# Replacements in a minibinder against the Spo0A C-terminal domain

The target was the C-terminal domain of sporulation initiation factor Spo0A from unclassified Caudoviricetes.

Target sequence: MNNRDEIKQELIGLGFNVNSKGIAYFIDAIEYIKENTLEWETMTIYEFIAKKHNSTISRVERTMRFAIEPAIKNIQEKYRYYYKINTSKFLNLIRIQMI

Starting binder sequence: MSHREEIRRAVQALEESSKSSDPEERAEGFENFLRTLRRLLAQGADSEELRQALRRAFMLMIANSSDSELKYYYRLVQGFRRELRRERAQ

Here is the predicted structure of the unmutated complex.
């Protein structure tokens, strides 16, 4: 699907490691947000990913938390958002793009 | 004053209220911001500039707002965005 490929390329450009499980989880999360624009609970997104990958919420959260680390500075520069970045904040910044 | 300058000043005012520790002050600031953008849209301000201002405004709210508050703000944003899309389609 071209949409997932575009998401992947943007995440790679931000510094996410290609081929990691974490980047795949972020692709799933962003795709979920695009299809469910009123869903704002990060826990619900973790549950979705955990079910899809036969994992747990805790494992998904940790995997995504580690995966975002090399991208934090690029995320801050792209959005001129110079506050602390975590998974939830990044997903909120992504939601802005759908405005 | 030009529409662009009015937009810039509206964003600056929102940035100040978005830092308040009082959620009612943050919400009032965002609602005032949207009223300003709606007025500017009615006065013929460029819809793409208004859309970019809206994105900036939502970003300003992220740092100090709860998920519940952000959901409320996003709902207001979606209502205004539909008005902007109608203008672009024309």

All structures and all effects on binding described here were computed, not measured.

## A to P at position 63

Predicted affinity turned out higher after replacing A with P at position 63. In the binder's third helix, alanine had rested against target Y83, whereas proline reached both Y81 and Y83. Its ring probably offered these tyrosines more nonpolar surface, outweighing the loss of contacts from binder L54 to target I99 and from binder M59 to target Y81. This mutant became the running best.

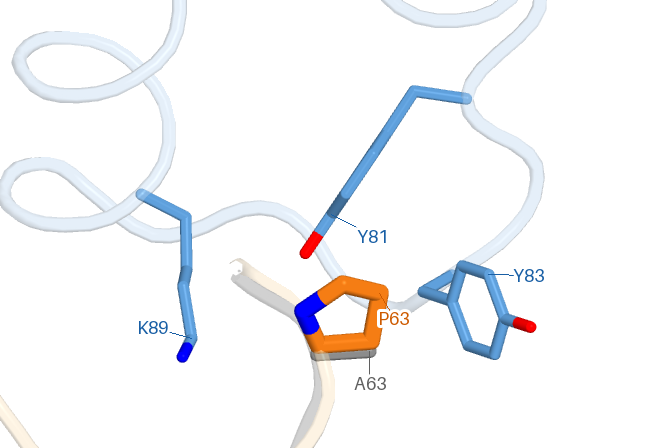
A to P at position 63, with the old side chain in gray, the new one in orange, and target Y81, Y83 and K89 in blue. These views use one predicted model apiece and draw its polar contacts as dashes; a bond that most other predictions lack is treated as absent in the text.

## M to E at position 59, K to F at 71, and Q to L at 78

Replacing M with E at position 59, K with F at 71 and Q with L at 78 likely made a far looser binder. Binder M59 had lain against target Y79 and I96, and K71 against target W40, while Q78 only grazed target M98 and I99. The mutant could not be placed reliably on the target. A charge beside nonpolar I96 was a plausible cause, but the effects could not be separated, and none of the replacements was kept.

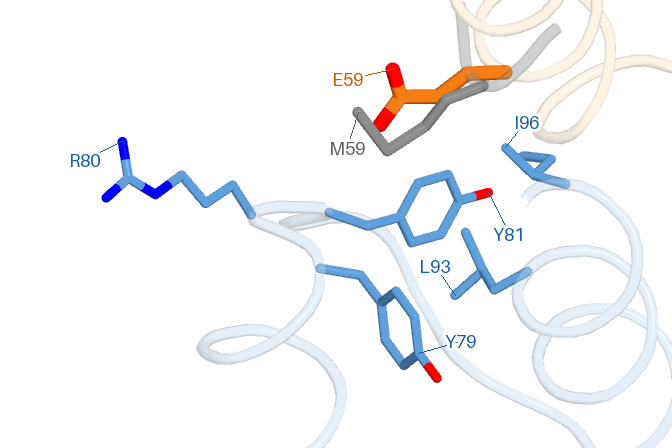
M to E at position 59, with target Y79, Y81, L93 and I96.

## Y to I at position 74

In silico, affinity declined with Y to I at position 74, in the fourth helix. Tyrosine had spanned target W40, R95 and I99, and isoleucine no longer reached R95. Binder K71 and V77 also lost their contacts, although the third helix gained some. The large aromatic ring seemed to cover this patch better, and Y74 stayed.

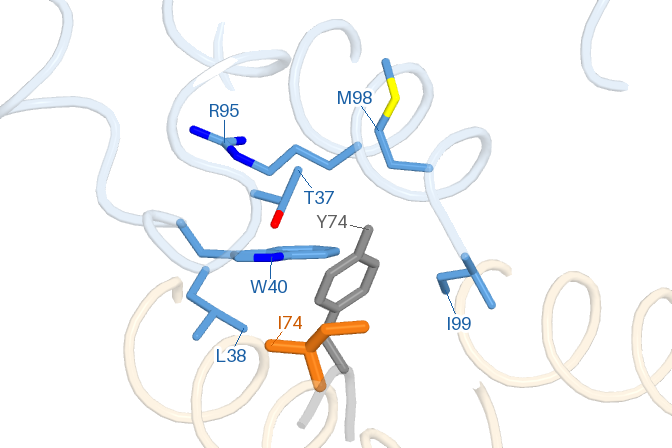
Y to I at position 74, near target W40, R95 and I99.

## M to L at position 59

Computed affinity came out higher following M to L at position 59. This third-helix residue stayed against target I96 and exchanged target Y79 for Y81. Leucine is similarly hydrophobic but less flexible than methionine, so it may have fitted while giving up less freedom of motion. L59 joined P63 in the running best.

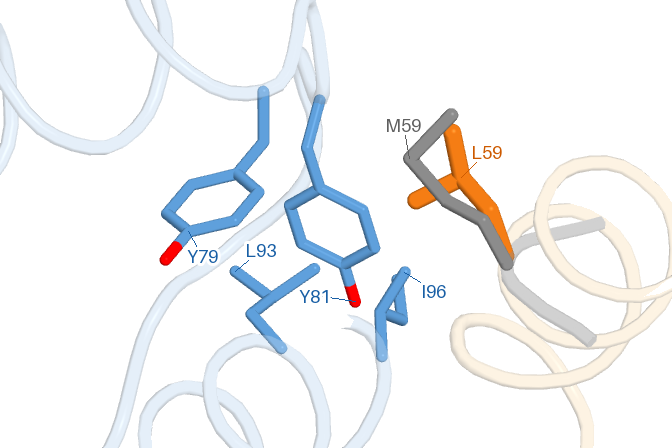
M to L at position 59, among target Y79, Y81, L93 and I96.

## I to L at position 62

Changing I to L at position 62 was predicted to loosen binding. Leucine kept the third helix's contacts with target Y81, N92 and L93 and its backbone hydrogen bond to K89, and also leaned on K89. Elsewhere, binder F58 lost target W40, and binder Y74 moved from target R95 toward T37 and L38. Even an isomer could apparently disturb its neighbors, and I62 was retained.

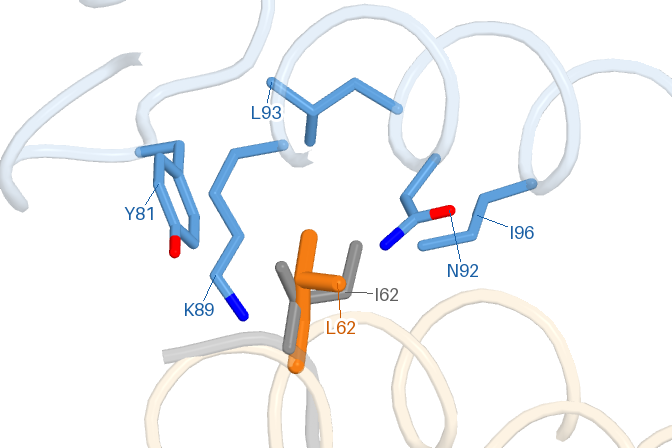
I to L at position 62, with target Y81, K89, N92 and L93.

## R to P at position 81

With R to P at position 81, modelled affinity fell far below that of the running best. Arginine had hydrogen-bonded to the backbone of target M98 and touched I99, but proline made no lasting contact. Binder V77 also lost target I99, and binder Y74 lost target R95. Lacking a backbone NH, proline may additionally have distorted the fourth helix. The mutant was set aside.

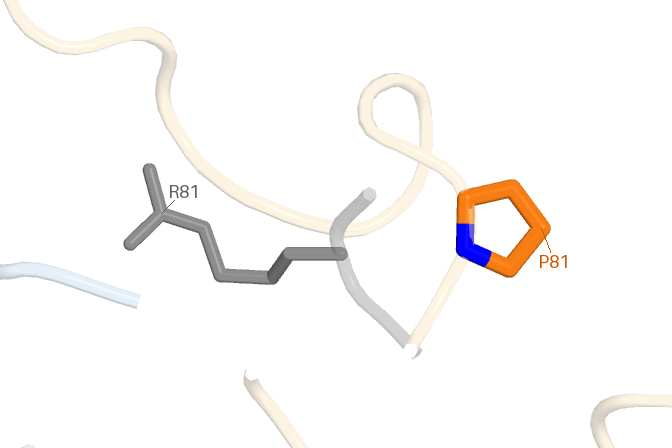
R to P at position 81, with the old binder laid onto the new pose and no target residue near enough to draw.

## R to L at position 55

Predicted affinity was far lower after R to L at position 55, and no dependable bound structure emerged. From the third helix, arginine had lain along target I96 and I99 and hydrogen-bonded to the backbones of I96 and Q97. Leucine's side chain offers nonpolar surface but no hydrogen bonds, which suggested that these bonds helped locate the binder. R55 stayed.

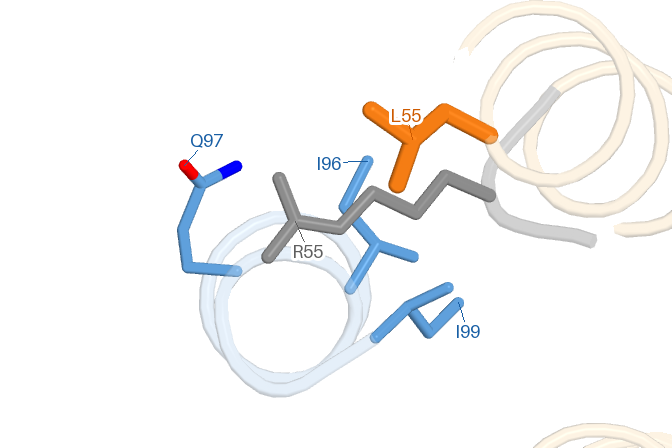
R to L at position 55, beside target I96, Q97 and I99.

## D to L at position 67

Replacing D with L at position 67 likely weakened binding greatly, and the binder's placement became uncertain. Early in the fourth helix, aspartate had hydrogen-bonded to target S88 and, through its own backbone, to target W40. A hydrocarbon side chain would have left the serine without this partner, a possible reason for the drop. D67 was kept.

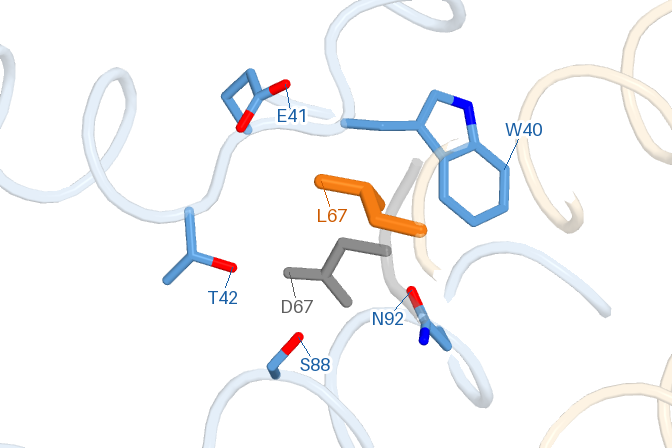
D to L at position 67, near target W40, E41, T42, S88 and N92.

## K to V at position 71

In silico, affinity dropped steeply with K to V at position 71, in the fourth helix. Valine touched target W40 as lysine had, although binder Y74 lost its hydrogen bond to the backbone of target R95. The contacts hardly explained so large an effect, though valine's short reach and poor helix-forming tendency may have contributed. The running best was unchanged.

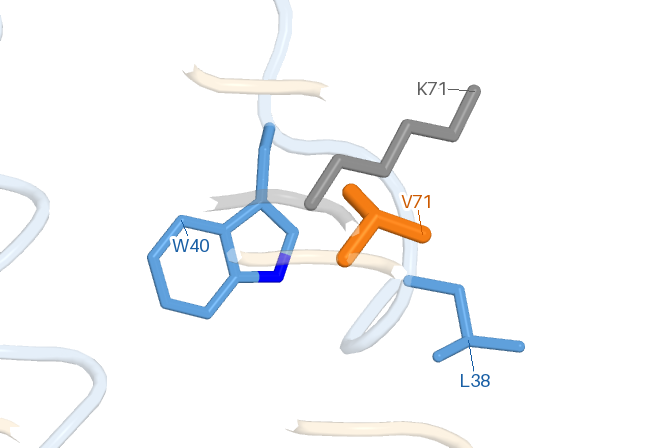
K to V at position 71, with target L38 and W40.

## L to Y at position 70, V to T at 77, and R to K at 81

Computed affinity turned out much lower with L to Y at position 70, V to T at 77 and R to K at 81, all in the fourth helix. Tyrosine kept target W40 and added N92, but the more polar threonine lost valine's contact with target I99. Lysine still touched I99, without arginine's hydrogen bond to the target M98 backbone. Binder R51 and Y74 also lost their bonds to the target backbone. No single replacement could be blamed, and all were dropped.

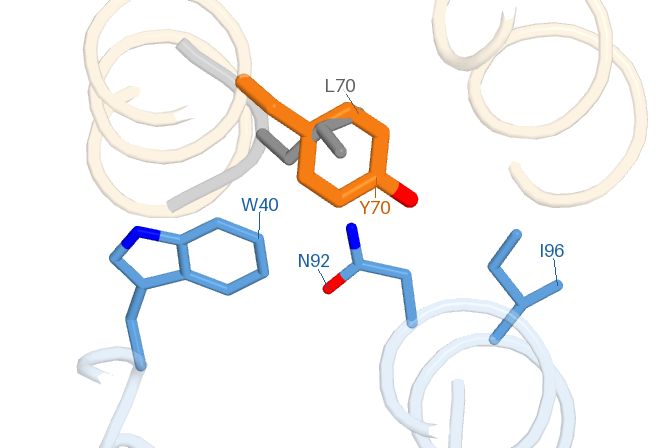
L to Y at position 70, beside target W40, N92 and I96.

## L to E at position 70

Changing L to E at position 70 was expected to give a far looser binder. Leucine had sat against target W40, while the mutant had no trustworthy bound arrangement. Removing water from a carboxylate is costly, and the tryptophan probably offered little in return. L70 remained.

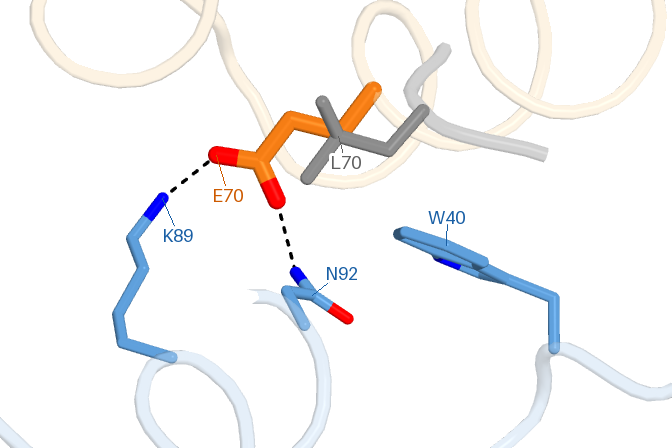
L to E at position 70, with target W40, K89 and N92.

## K to A at position 71

Modelled affinity declined sharply with K to A at position 71. Alanine still met target W40, but binder Y74 left target R95, binder R55 no longer lay against target I96, and binder D67 approached the like-charged target E41. New contacts from binder I62 did not compensate. As with valine, a short side chain seemed to unsettle the surrounding interface, and the replacement was not kept.

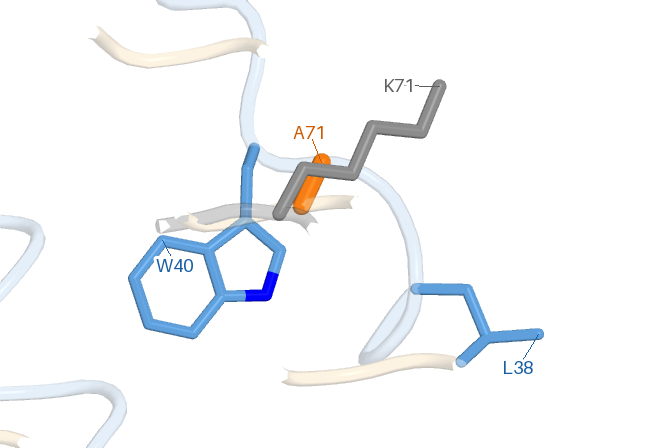
K to A at position 71, near target L38 and W40.

## F to L at position 58

Predicted affinity proved far lower following F to L at position 58. From the third helix, phenylalanine had bridged target W40, I96 and I99, whereas leucine reached only the isoleucines. Binder Y74 and R81 also lost their hydrogen bonds to the target backbone. The smaller side chain probably underfilled this hydrophobic site, and F58 stayed.

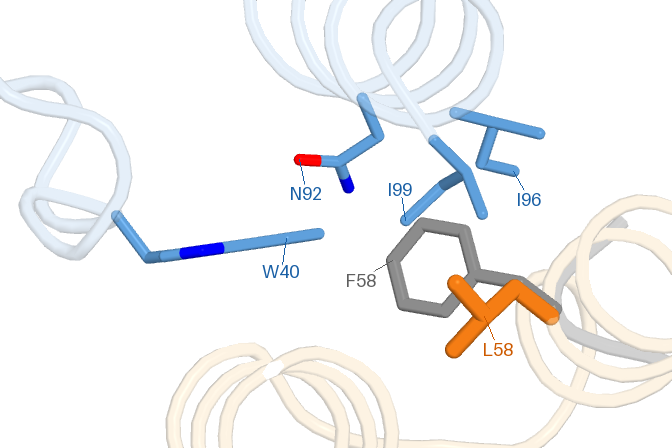
F to L at position 58, among target W40, N92, I96 and I99.

## F to I at position 58, I to W at 62, and R to V at 81

Together, F to I at position 58, I to W at 62 and R to V at 81 likely made binding much weaker. Isoleucine kept only target I96, and valine merely brushed target I99, with no bond to M98. Tryptophan spread onto target K89 and I96 but lost the backbone hydrogen bond to K89. Added bulk at one position apparently did not offset the losses, though the individual effects were unresolved. The running best stood.

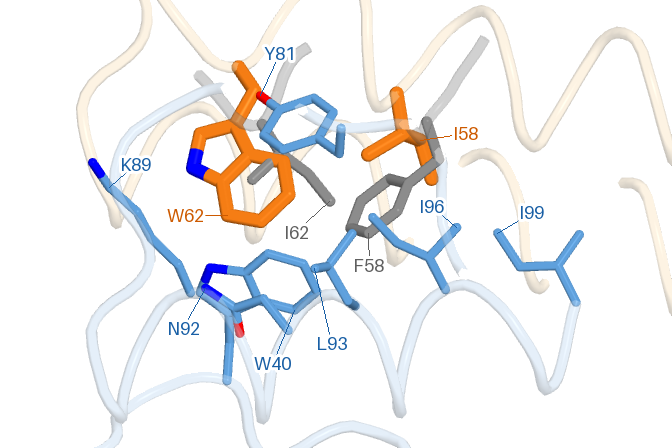
I to W at position 62 and F to I at 58, with target W40, Y81, K89, I96 and I99.

## E to S at position 15, R to I at 51, and K to L at 71

In silico, affinity improved greatly with E to S at position 15, R to I at 51 and K to L at 71. Position 15, in the first helix, had no stable target contact before or after. In the third helix, I51 gave up arginine's hydrogen bond to the target I99 backbone and only skimmed that residue. Binder L71 lay against target E39 and E41 instead of W40.

The surroundings rearranged too. Binder F58 and L70 left target W40, and binder R55 lost its bond to target Q97, while binder F58, I62 and D67 gained contacts with target R95, K89 and E41, respectively. Leucine, longer than valine or alanine, may have helped reseat the fourth helix on the target loop, but no mutant isolated its contribution. All three replacements entered the running best.

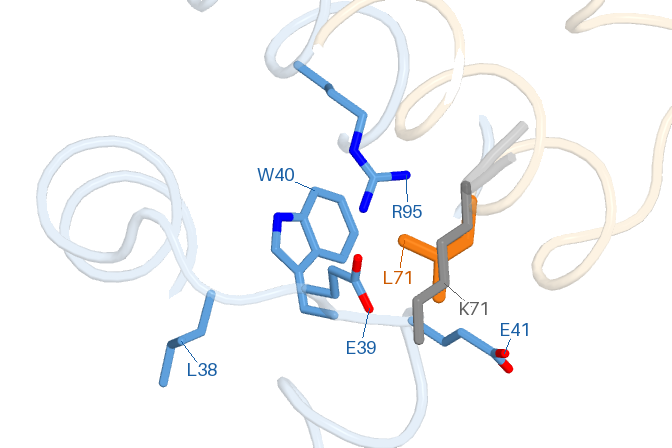
K to L at position 71, with target E39, W40, E41 and R95.

## P to D at position 63

Computed affinity ended up far lower after P to D at position 63. Proline had nestled against target Y81 and Y83. Aspartate kept Y83 and hydrogen-bonded to Y81 and, through its backbone, to target K89, while binder I62 lost packing against target K89 and L93. The new bonds probably did not repay the cost of putting a charge against aromatic rings. P63 was retained.

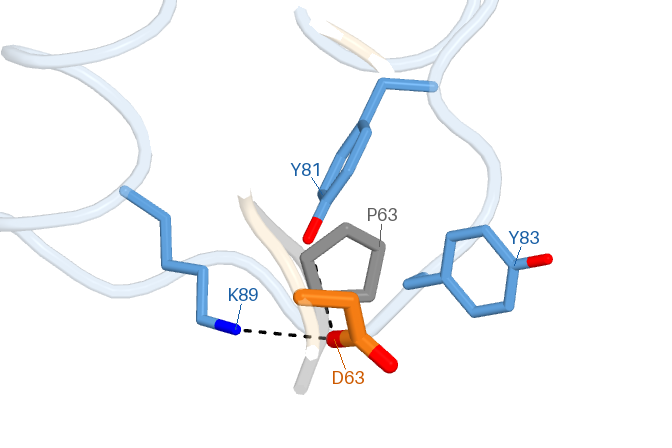
P to D at position 63, beside target Y81, Y83 and K89.

## L to A at position 59, P to A at 63, and R to L at 75

Combining L to A at position 59, P to A at 63 and R to L at 75 was predicted to loosen binding greatly. Binder A59 scarcely reached target I96, where leucine had rested, and A63 lost target Y81. In the fourth helix, L75 lost arginine's salt bridge to target E39 and only grazed L38. Reduced nonpolar contact and the missing charge pair could both have mattered. None of these was carried forward.

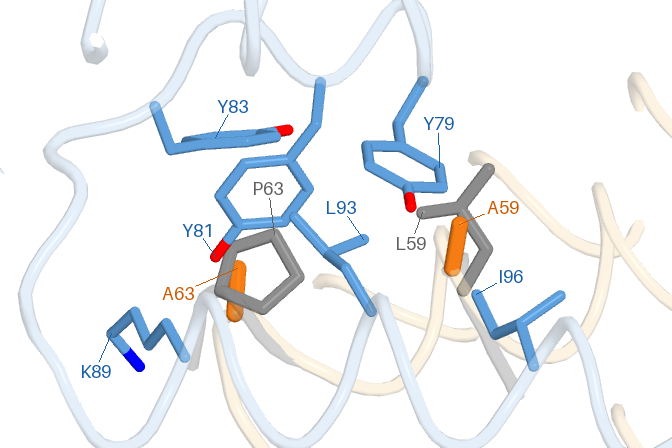
P to A at position 63 and L to A at 59, with target Y81, Y83, L93 and I96.

## L to Y at position 54, L to F at 70, and R to Y at 75

Modelled affinity fell steeply with L to Y at position 54, L to F at 70 and R to Y at 75. Binder L54 had lightly touched target I99, L70 had met target N92, and R75 had paired with target E39. No reliable complex was predicted, so crowding by the rings and loss of the salt bridge remained only possible explanations. The running best was kept.

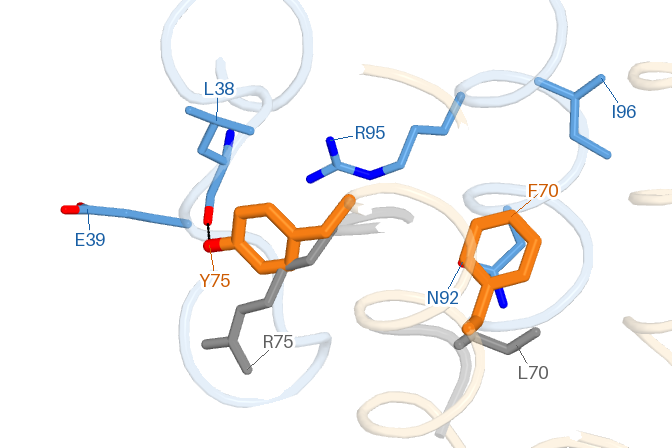
L to F at position 70 and R to Y at 75, near target L38, E39, N92 and R95.

## The resulting design and what the predictions favored

The overall best design carried E to S at position 15, R to I at 51, M to L at 59, A to P at 63 and K to L at 71. It was predicted to bind far better than the starting design, with a confidently modelled interface.

Final sequence: MSHREEIRRAVQALSESSKSSDPEERAEGFENFLRTLRRLLAQGADSEELIQALRRAFLLMIPNSSDSELLYYYRLVQGFRRELRRERAQ

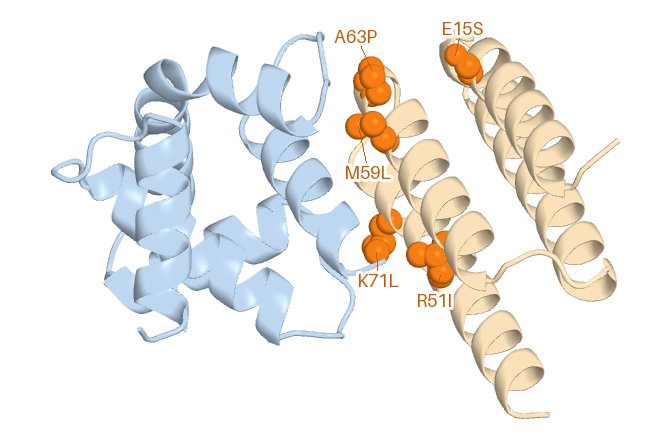
The final complex, with the target in pale blue, the binder in pale orange, and side chains that differ from the start as orange spheres.

The predictions favored a closely fitted nonpolar face on the binder's third and fourth helices. Aromatic F58 and Y74 covered target R95 and I99, with F58 and L59 on target I96 and V77 on I99. Binder I62 sat among target Y81, K89, N92 and L93, and P63 met target Y81 and Y83. Leucine suited position 70, and also 71, although the latter was tested only in combination.

Around this face, the predictions favored specific polar groups: binder R55 bonded to the target I99 backbone, and D67 to target T42, S88 and N92. Binder R75 paired with target E39 and R81 lay against target I99, but the evidence for these was less direct, coming from combined replacements or from proline.

The changes to avoid, by these predictions, were smaller aliphatic side chains at 58 or 74, leucine at 55, 62 or 67, short side chains at 71, proline at 81, and acidic residues at 63, 70 and possibly 59.